Student: A tryptophan sits in a loop at the binding site of our target, a cupin domain-containing protein from Actinomycetes.

The target sequence is: MTRSPQTAQAIPFSTTCDQIAWEQTNPDGTRSATLVGTRQPGVTFTYAFFIPAGVWDQPHSHLSDARLVVARGELRLGYGHRLDRDAATQHPVGSFLHVPGGATHFDGAEVDTILIGTAVGPWSTDYANIRPR

The starting minibinder, 84 residues long, is: MVAIPNNGDEKMFEIIKQAFEENDDLFDTNVKDDTILVRPVPGVSEEKAFEELKKAFKELGVPEEEIEKLAKKIVYLIFHGIRV

Folding the sequences together gives this model.
Amino acid sequence: MTRSPQTAQAIPFSTTCDQIAWEQTNPDGTRSATLVGTRQPGVTFTYAFFIPAGVWDQPHSHLSDARLVVARGELRLGYGHRLDRDAATQHPVGSFLHVPGGATHFDGAEVDTILIGTAVGPWSTDYANIRPR
Amino acid sequence: MVAIPNNGDEKMFEIIKQAFEENDDLFDTNVKDDTILVRPVPGVSEEKAFEELKKAFKELGVPEEEIEKLAKKIVYLIFHGIRV
């Protein structure tokens, strides 16, 4: 039962990309899981994120820095307020990335890709193009 | 916030889009690059968002057995989803 925190502070563990227990699947087929911690303000958390081949996200920013590695595949990442796939740079498996809080970026993949990232809560995603309807 | 792309199921995409547009007192919505961008209006609770989306999906013809699952999934992503 979950009378104690289910966060990683209690028990060491390890996983492989193929063994990640995905917690949610988004409409675009991306998946996420929280591996360590919670998204509460001031709390460090670590996530896994799966991007299916061909899937891209719209320009957005976060309040907090994201620090991530590409665990599988190749991340495509660009900065700006317009989704421009040709402007995105290519980050193969083993790449480390620091995406600063407040930096508007767009990201995607042309091959199935898994990211492992760490950030400090709170965590939000603020899409750049939502306000002017 | 969540981004919901058109994945080829045009009918479902239009239903989801219309559900948010009919509830513009609860959601800020835009469509860009064949993708619905949506966030809750400040102050809207997760529970309120869930109940009104269920009602909208029912009115728009989503099969009854799918309404709760669809609304629950979308609301979870709006309030708790992780994006890079």
């Amino acid at each position: 039962m979950t009378r104690s925190p289910q966060t990683a502070q209690a028990i060491p563990f390890s996983t492989t990309c193929d063994q990640i227990a995905w917690e949610q699947t988004n409409p675009d087929g991306t998946r996420s899981a929280t591996l360590v911690g919670t998204r509460q303000p001031g709390v460090t958390f670590t996530y896994a994120f799966f991007i299916p081949a061909g899937v891209w996200d719209q320009p957005h920013s976060h309040l907090s820095d994201a620090r991530l590695v590409v665990a599988r595949g190749e991340l495509r990442l660009g900065y700006g307020h317009r989704l421009d796939r040709d402007a995105a740079t290519q980050h193969p498996v083993g790449s480390f990335l620091h995406v600063p809080g407040g930096a508007t970026h767009f990201d995607g993949a042309e091959v199935d890709t898994i990211l492992i990232g760490t950030a400090v809560g709170p965590w939000s995603t603020d899409y750049a193009n939502i306000r002017p309807r | 916030m969540v981004a919901i792309p058109n994945n080829g199921d045009e009918k479902m995409f239009e239903i989801i889009k219309q559900a948010f547009e009919e509830n513009d007192d609860l959601f800020d919505t835009n469509v860009k690059d064949d993708t619905i961008l949506v966030r809750p209006v400040p102050g809207v609770s997760e529970e309120k968002a869930f109940e009104e989306l269920k009602k909208a999906f029912k009115e728009l013809g989503v099969p009854e057995e799918e309404i709760e699952k669809l609304a629950k999934k979308i609301v979870y992503l709006i309030f708790h989803g992780i994006r890079v």

How does the binder meet that tryptophan?

Tutor: Target Trp123 hydrogen-bonds to the backbone of binder Arg83, in the C-terminal tail. The binder's strands and third helix cover other parts of the site. All structures and binding outcomes here are computed, not measured.

Student: What does Lys73Leu do in that helix?

Tutor: Predicted affinity is about the same. Lysine hydrogen-bonds to the backbone of target Thr25, whereas leucine only grazes Gln24 and Thr25, so that bond seems to matter little. Lys73 stays.

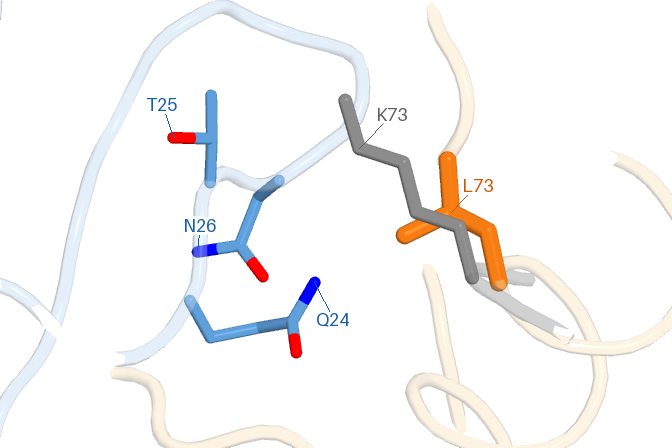
Lys73Leu, with the old side chain gray, the new one orange, and target Gln24, Thr25 and Asn26 blue. Throughout, dashed lines are the polar contacts of just the one model drawn; the description keeps to bonds found in a majority of the models.

Student: And Leu77Asn, a turn along?

Tutor: This variant is less likely to bind, by the model. Leucine rests against target Gln24, Asn26 and Pro27, and with asparagine the binder cannot be placed reliably. A polar amide probably suits the proline ring poorly, and Leu77 remains.

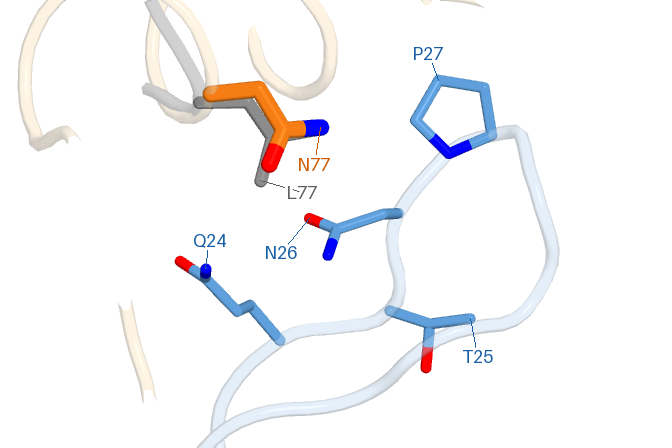
Leu77Asn, laid onto the earlier design's pose, beside target Gln24, Asn26 and Pro27.

Student: What about Asp24Val, in a binder loop?

Tutor: It is predicted to diminish binding, so Asp24 stays. Aspartate only brushes target Arg133, yet the valine variant has no dependable binding arrangement. So faint a contact does not explain the loss.

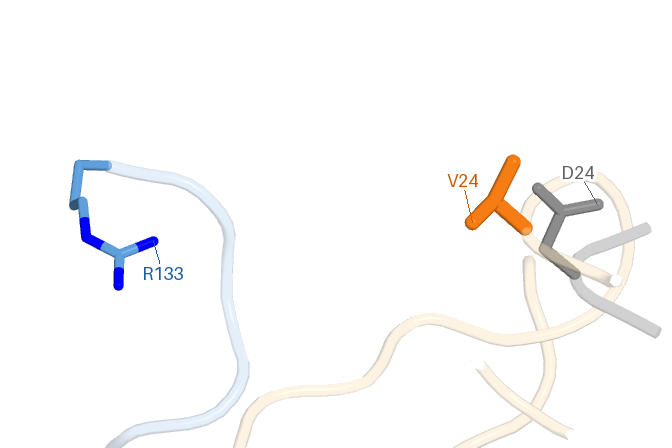
Asp24Val beside target Arg133.

Student: How does Met1Gly fare at the N-terminus?

Tutor: Predicted affinity is far higher, making this the best design so far. Methionine lies against target Thr125, Asp126, Tyr127 and Ile130, while glycine forms a backbone-to-backbone hydrogen bond with Thr125. Removing the side chain plausibly lets the main chains approach. Elsewhere, binder Tyr76 gains a hydrogen bond to target Arg39, while some contacts disappear, including the tail's bond to Trp123.

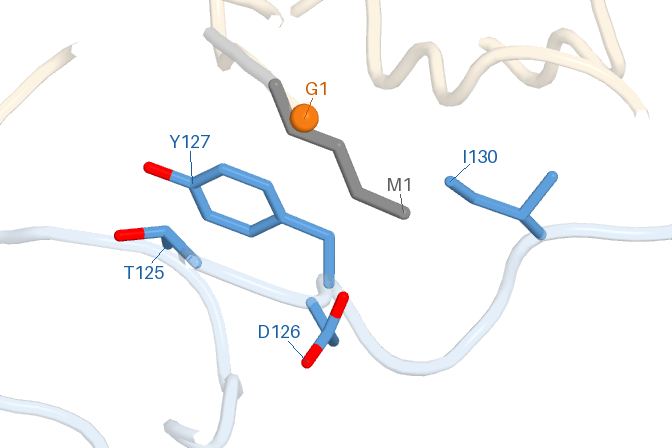
Met1Gly with target Thr125, Asp126, Tyr127 and Ile130.

Student: With Gly1 carried forward, what does Lys73Arg do?

Tutor: It leaves predicted binding essentially unchanged and is not kept. Arginine preserves the bond to the backbone of target Thr25. Binder Arg39 gains a salt bridge to target Asp126, while binder Tyr76 loses its new hydrogen bond.

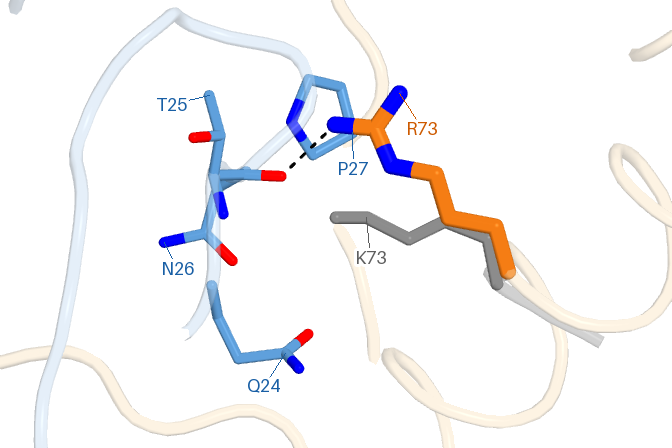
Lys73Arg with target Gln24 through Pro27.

Student: And the opposite charge, Lys73Glu?

Tutor: Predicted affinity holds level, and Lys73 stays. Glutamate loses the bond to target Thr25 and finds no lasting partner. With positive, negative and nonpolar residues faring alike, this position appears to contribute little.

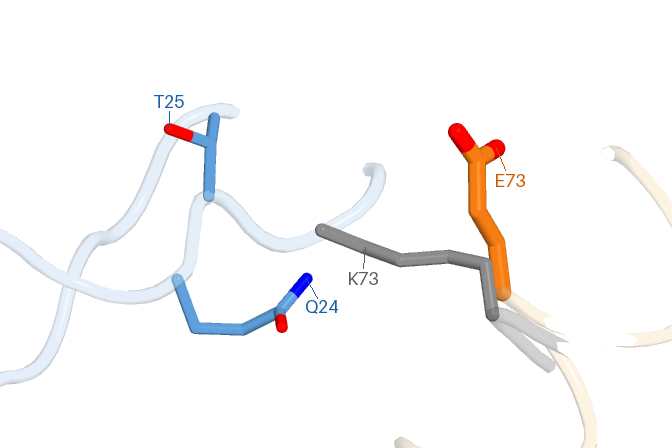
Lys73Glu near target Gln24 and Thr25.

Student: What happens with Arg83Lys in the tail?

Tutor: It is predicted to boost binding and joins Gly1 in the best design so far. Lysine retains arginine's salt bridges to target Asp28 and Asp57 and its hydrogen bond to Thr30, but drops the one to Tyr127. The backbone bond shifts from target His62 to Trp123, and the backbone of binder Ile82 gains one to target Asn26. The smaller charged group may seat the tail better while still satisfying both aspartates.

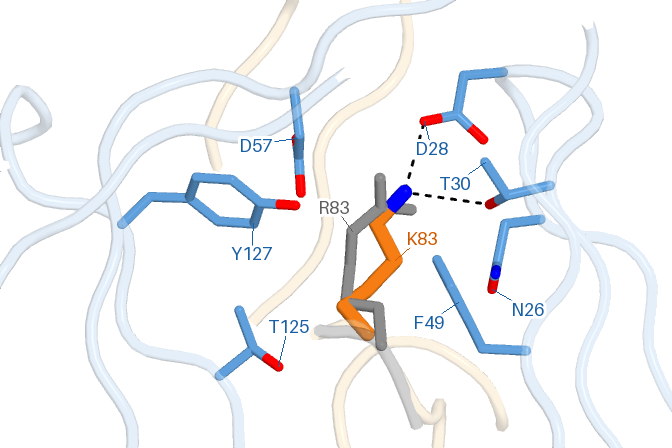
Arg83Lys among target Asn26, Asp28, Thr30, Phe49 and Asp57.

Student: And Val2Leu, in the first strand?

Tutor: The variant is more likely to bind, by the model, so Leu2 is carried forward too. Both side chains sit against target Pro27. Leucine's longer reach might cover the ring better, though the unchanged contacts leave the reason open.

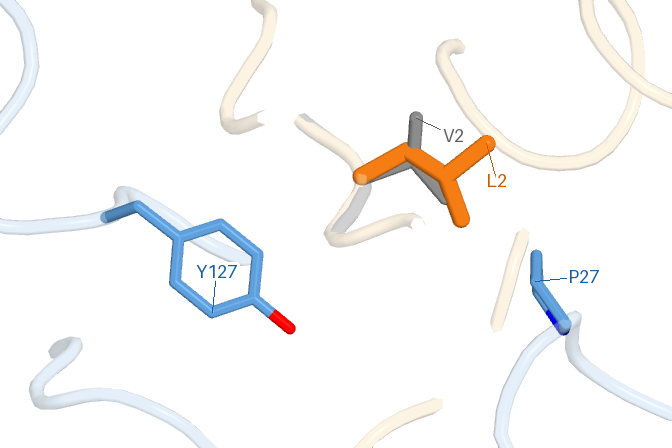
Val2Leu with target Pro27 and Tyr127.

Student: What does Leu37Tyr do in the third strand?

Tutor: Predicted affinity is lower, and Leu37 stays. Both residues touch target Gln58, Tyr127, Asn129 and Ile130, but with tyrosine, binder Asp33 and Thr35 lose contact with Gln58. The larger ring may hold these neighbours away.

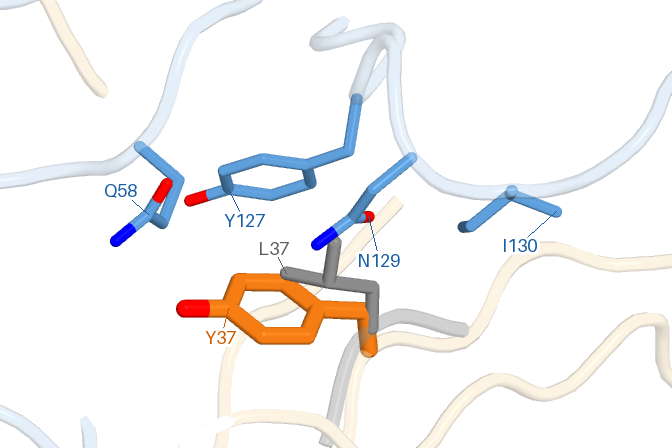
Leu37Tyr with target Gln58, Tyr127, Asn129 and Ile130.

Student: How about Val84Ile, at the tail's tip?

Tutor: It is about as likely to bind, by the model, so Val84 remains. Valine nestles against target Phe49, Leu68 and Leu115. Isoleucine trades Leu68 for Tyr47, Leu75 and Asp107, and one backbone bond moves from target His60 to His62. This largely hydrophobic pocket seems to accept an extra carbon without rewarding it.

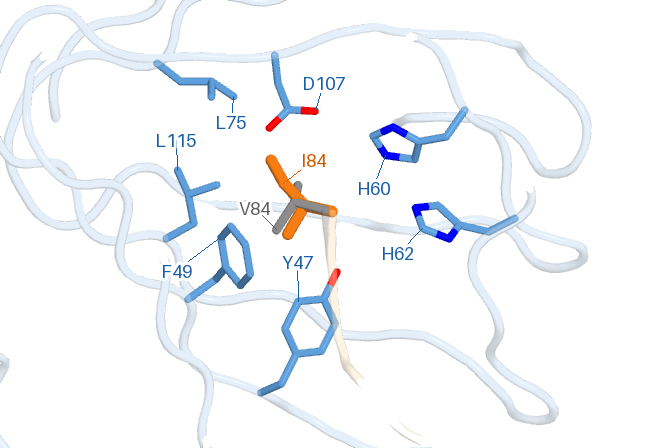
Val84Ile among target Tyr47, Phe49, His60, His62 and Leu115.

Student: And Lys83Tyr?

Tutor: That mutation is predicted to diminish binding and is dropped. Tyrosine keeps the backbone bond to target Trp123 and touches Asn26, Asp57 and Thr125, but both salt bridges and the Thr30 hydrogen bond vanish. Packing apparently cannot replace a positive charge in this acidic spot.

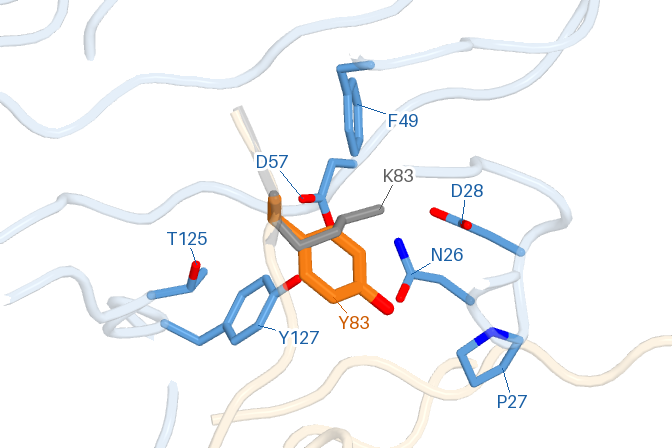
Lys83Tyr among target Asn26, Asp28, Asp57 and Thr125.

Student: What about Asn30Leu, in the second strand?

Tutor: Predicted affinity hardly moves, and Asn30 stays. A hydrogen bond to the backbone of target Asn129 gives way to packing against Asn129 and Ile130. Nearby, binder Arg39 gains a bond to the backbone of target Tyr127, while binder Thr35 and Leu37 lose some packing. These changes may cancel.

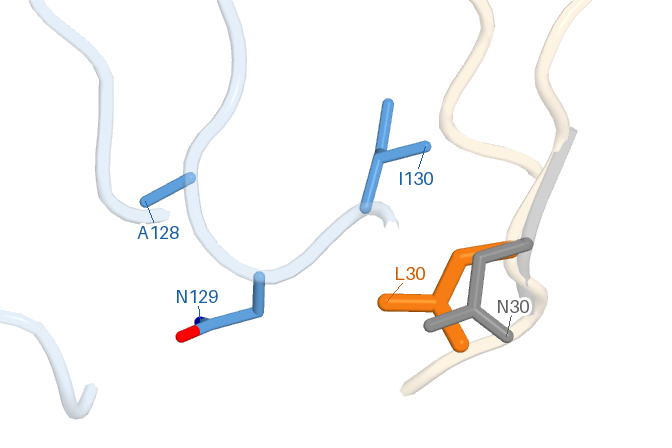
Asn30Leu beside target Ala128, Asn129 and Ile130.

Student: How does Leu37Phe fare?

Tutor: It is less likely to bind, by the model, so leucine remains. Phenylalanine keeps leucine's partners, but binder Asp33 and Thr35 again part from target Gln58. Since this happens without tyrosine's hydroxyl, the ring's bulk is the likelier cause.

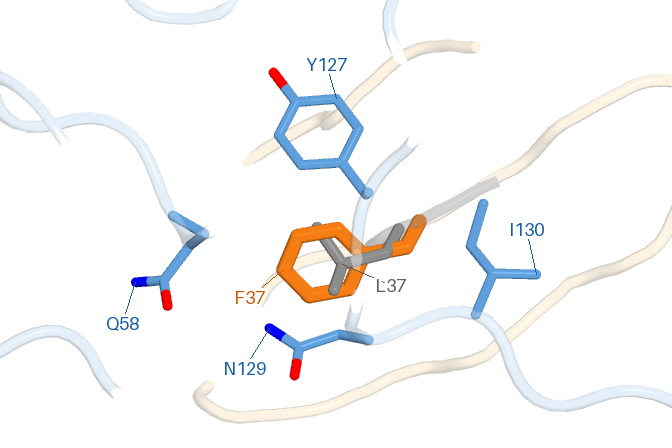
Leu37Phe with target Gln58, Tyr127, Asn129 and Ile130.

Student: And Tyr76His, in the third helix?

Tutor: Predicted binding is much the same, and Tyr76 stays. Tyrosine leans on target Gln24, whereas histidine hydrogen-bonds to it, apparently an even exchange.

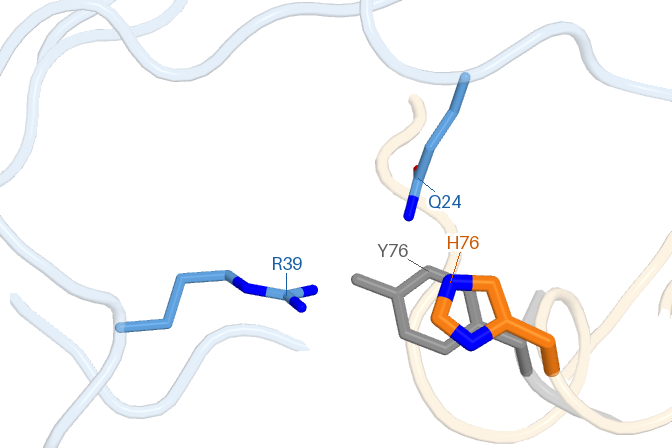
Tyr76His with target Gln24 and Arg39.

Student: What does Leu2Tyr do?

Tutor: Predicted affinity is far lower, so Leu2 is retained. Tyrosine still touches target Pro27 and adds a hydrogen bond to Asn26. However, binder Ile82 loses its own bond to Asn26, and binder Lys83 loses contact with target Thr30 and Phe49. The large ring seems to gain its partner at the tail's expense.

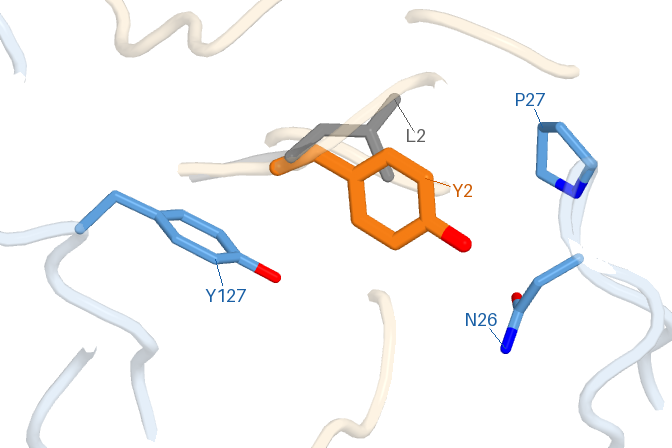
Leu2Tyr with target Asn26, Pro27 and Tyr127.

Student: What about Tyr76Phe?

Tutor: It makes no clear difference to predicted affinity and is not kept. Phenylalanine rests on target Gln24 just as tyrosine does, suggesting that the hydroxyl is dispensable.

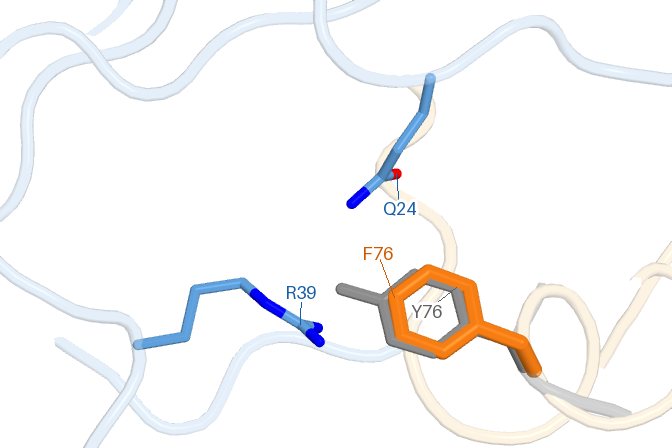
Tyr76Phe with target Gln24 and Arg39.

Student: And Val41Ala, in a binder loop?

Tutor: The variant is about equally likely to bind, by the model, and Val41 stays. Valine lies against target Arg133, which alanine scarcely reaches, so this packing probably adds little.

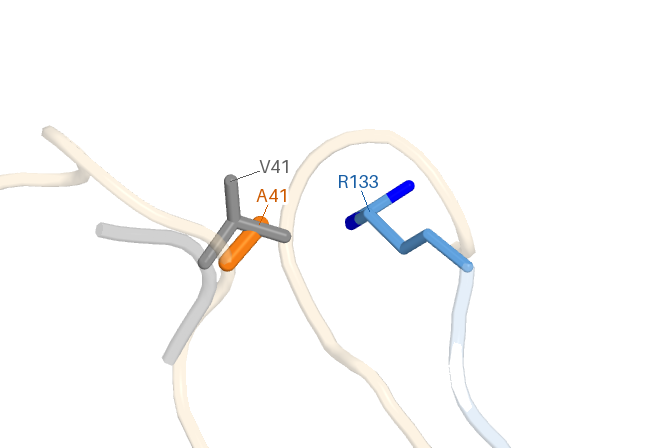
Val41Ala beside target Arg133.

Student: How does Asp24Tyr fare?

Tutor: Predicted affinity is roughly unchanged, and Asp24 remains. In the best design so far, this residue hydrogen-bonds to target Arg133 through its backbone, and tyrosine does likewise. Lost charge therefore seems an unlikely explanation for the earlier valine result. Perhaps branching close to the backbone suits this loop poorly.

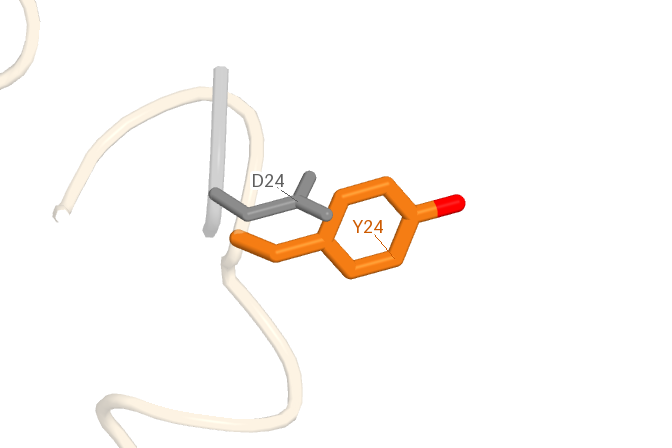
Asp24Tyr, with no target residue close enough to be drawn.

Student: Which design is best overall?

Tutor: Met1Gly/Val2Leu/Arg83Lys has far higher predicted affinity than the start, and its interface is modelled with confidence.

Its sequence is: GLAIPNNGDEKMFEIIKQAFEENDDLFDTNVKDDTILVRPVPGVSEEKAFEELKKAFKELGVPEEEIEKLAKKIVYLIFHGIKV

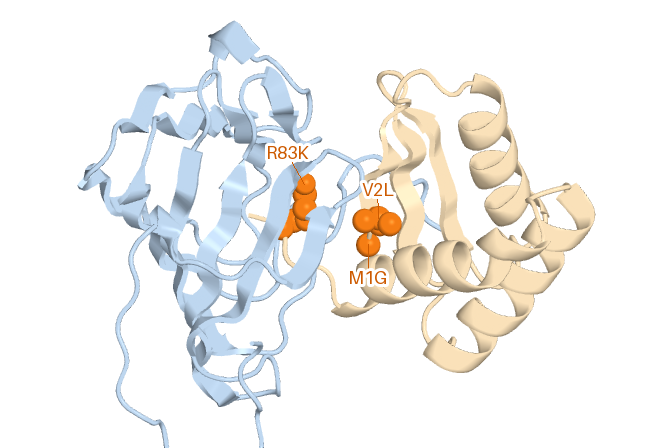
The final complex, with the target pale blue, the binder pale orange, and Met1Gly/Val2Leu/Arg83Lys as orange spheres.

Student: So what does this target want from a binder?

Tutor: The predictions favor a tail with a positive charge at binder position 83, preferably lysine, between target Asp28 and Asp57, followed by valine or isoleucine against target Phe49 and Leu115. They favor glycine at position 1, bonding to the backbone of target Thr125. Leucine suits positions 2 and 77, on target Pro27, and position 37, against target Gln58 and Tyr127.

Binder positions 30, 41, 73 and 76 tolerate the mutations tried. The predictions argue against tyrosine at 2 or 83, aromatic rings at 37, asparagine at 77 and valine at 24. Judge a larger side chain by its neighbours too, since it can keep its own contacts while costing them theirs.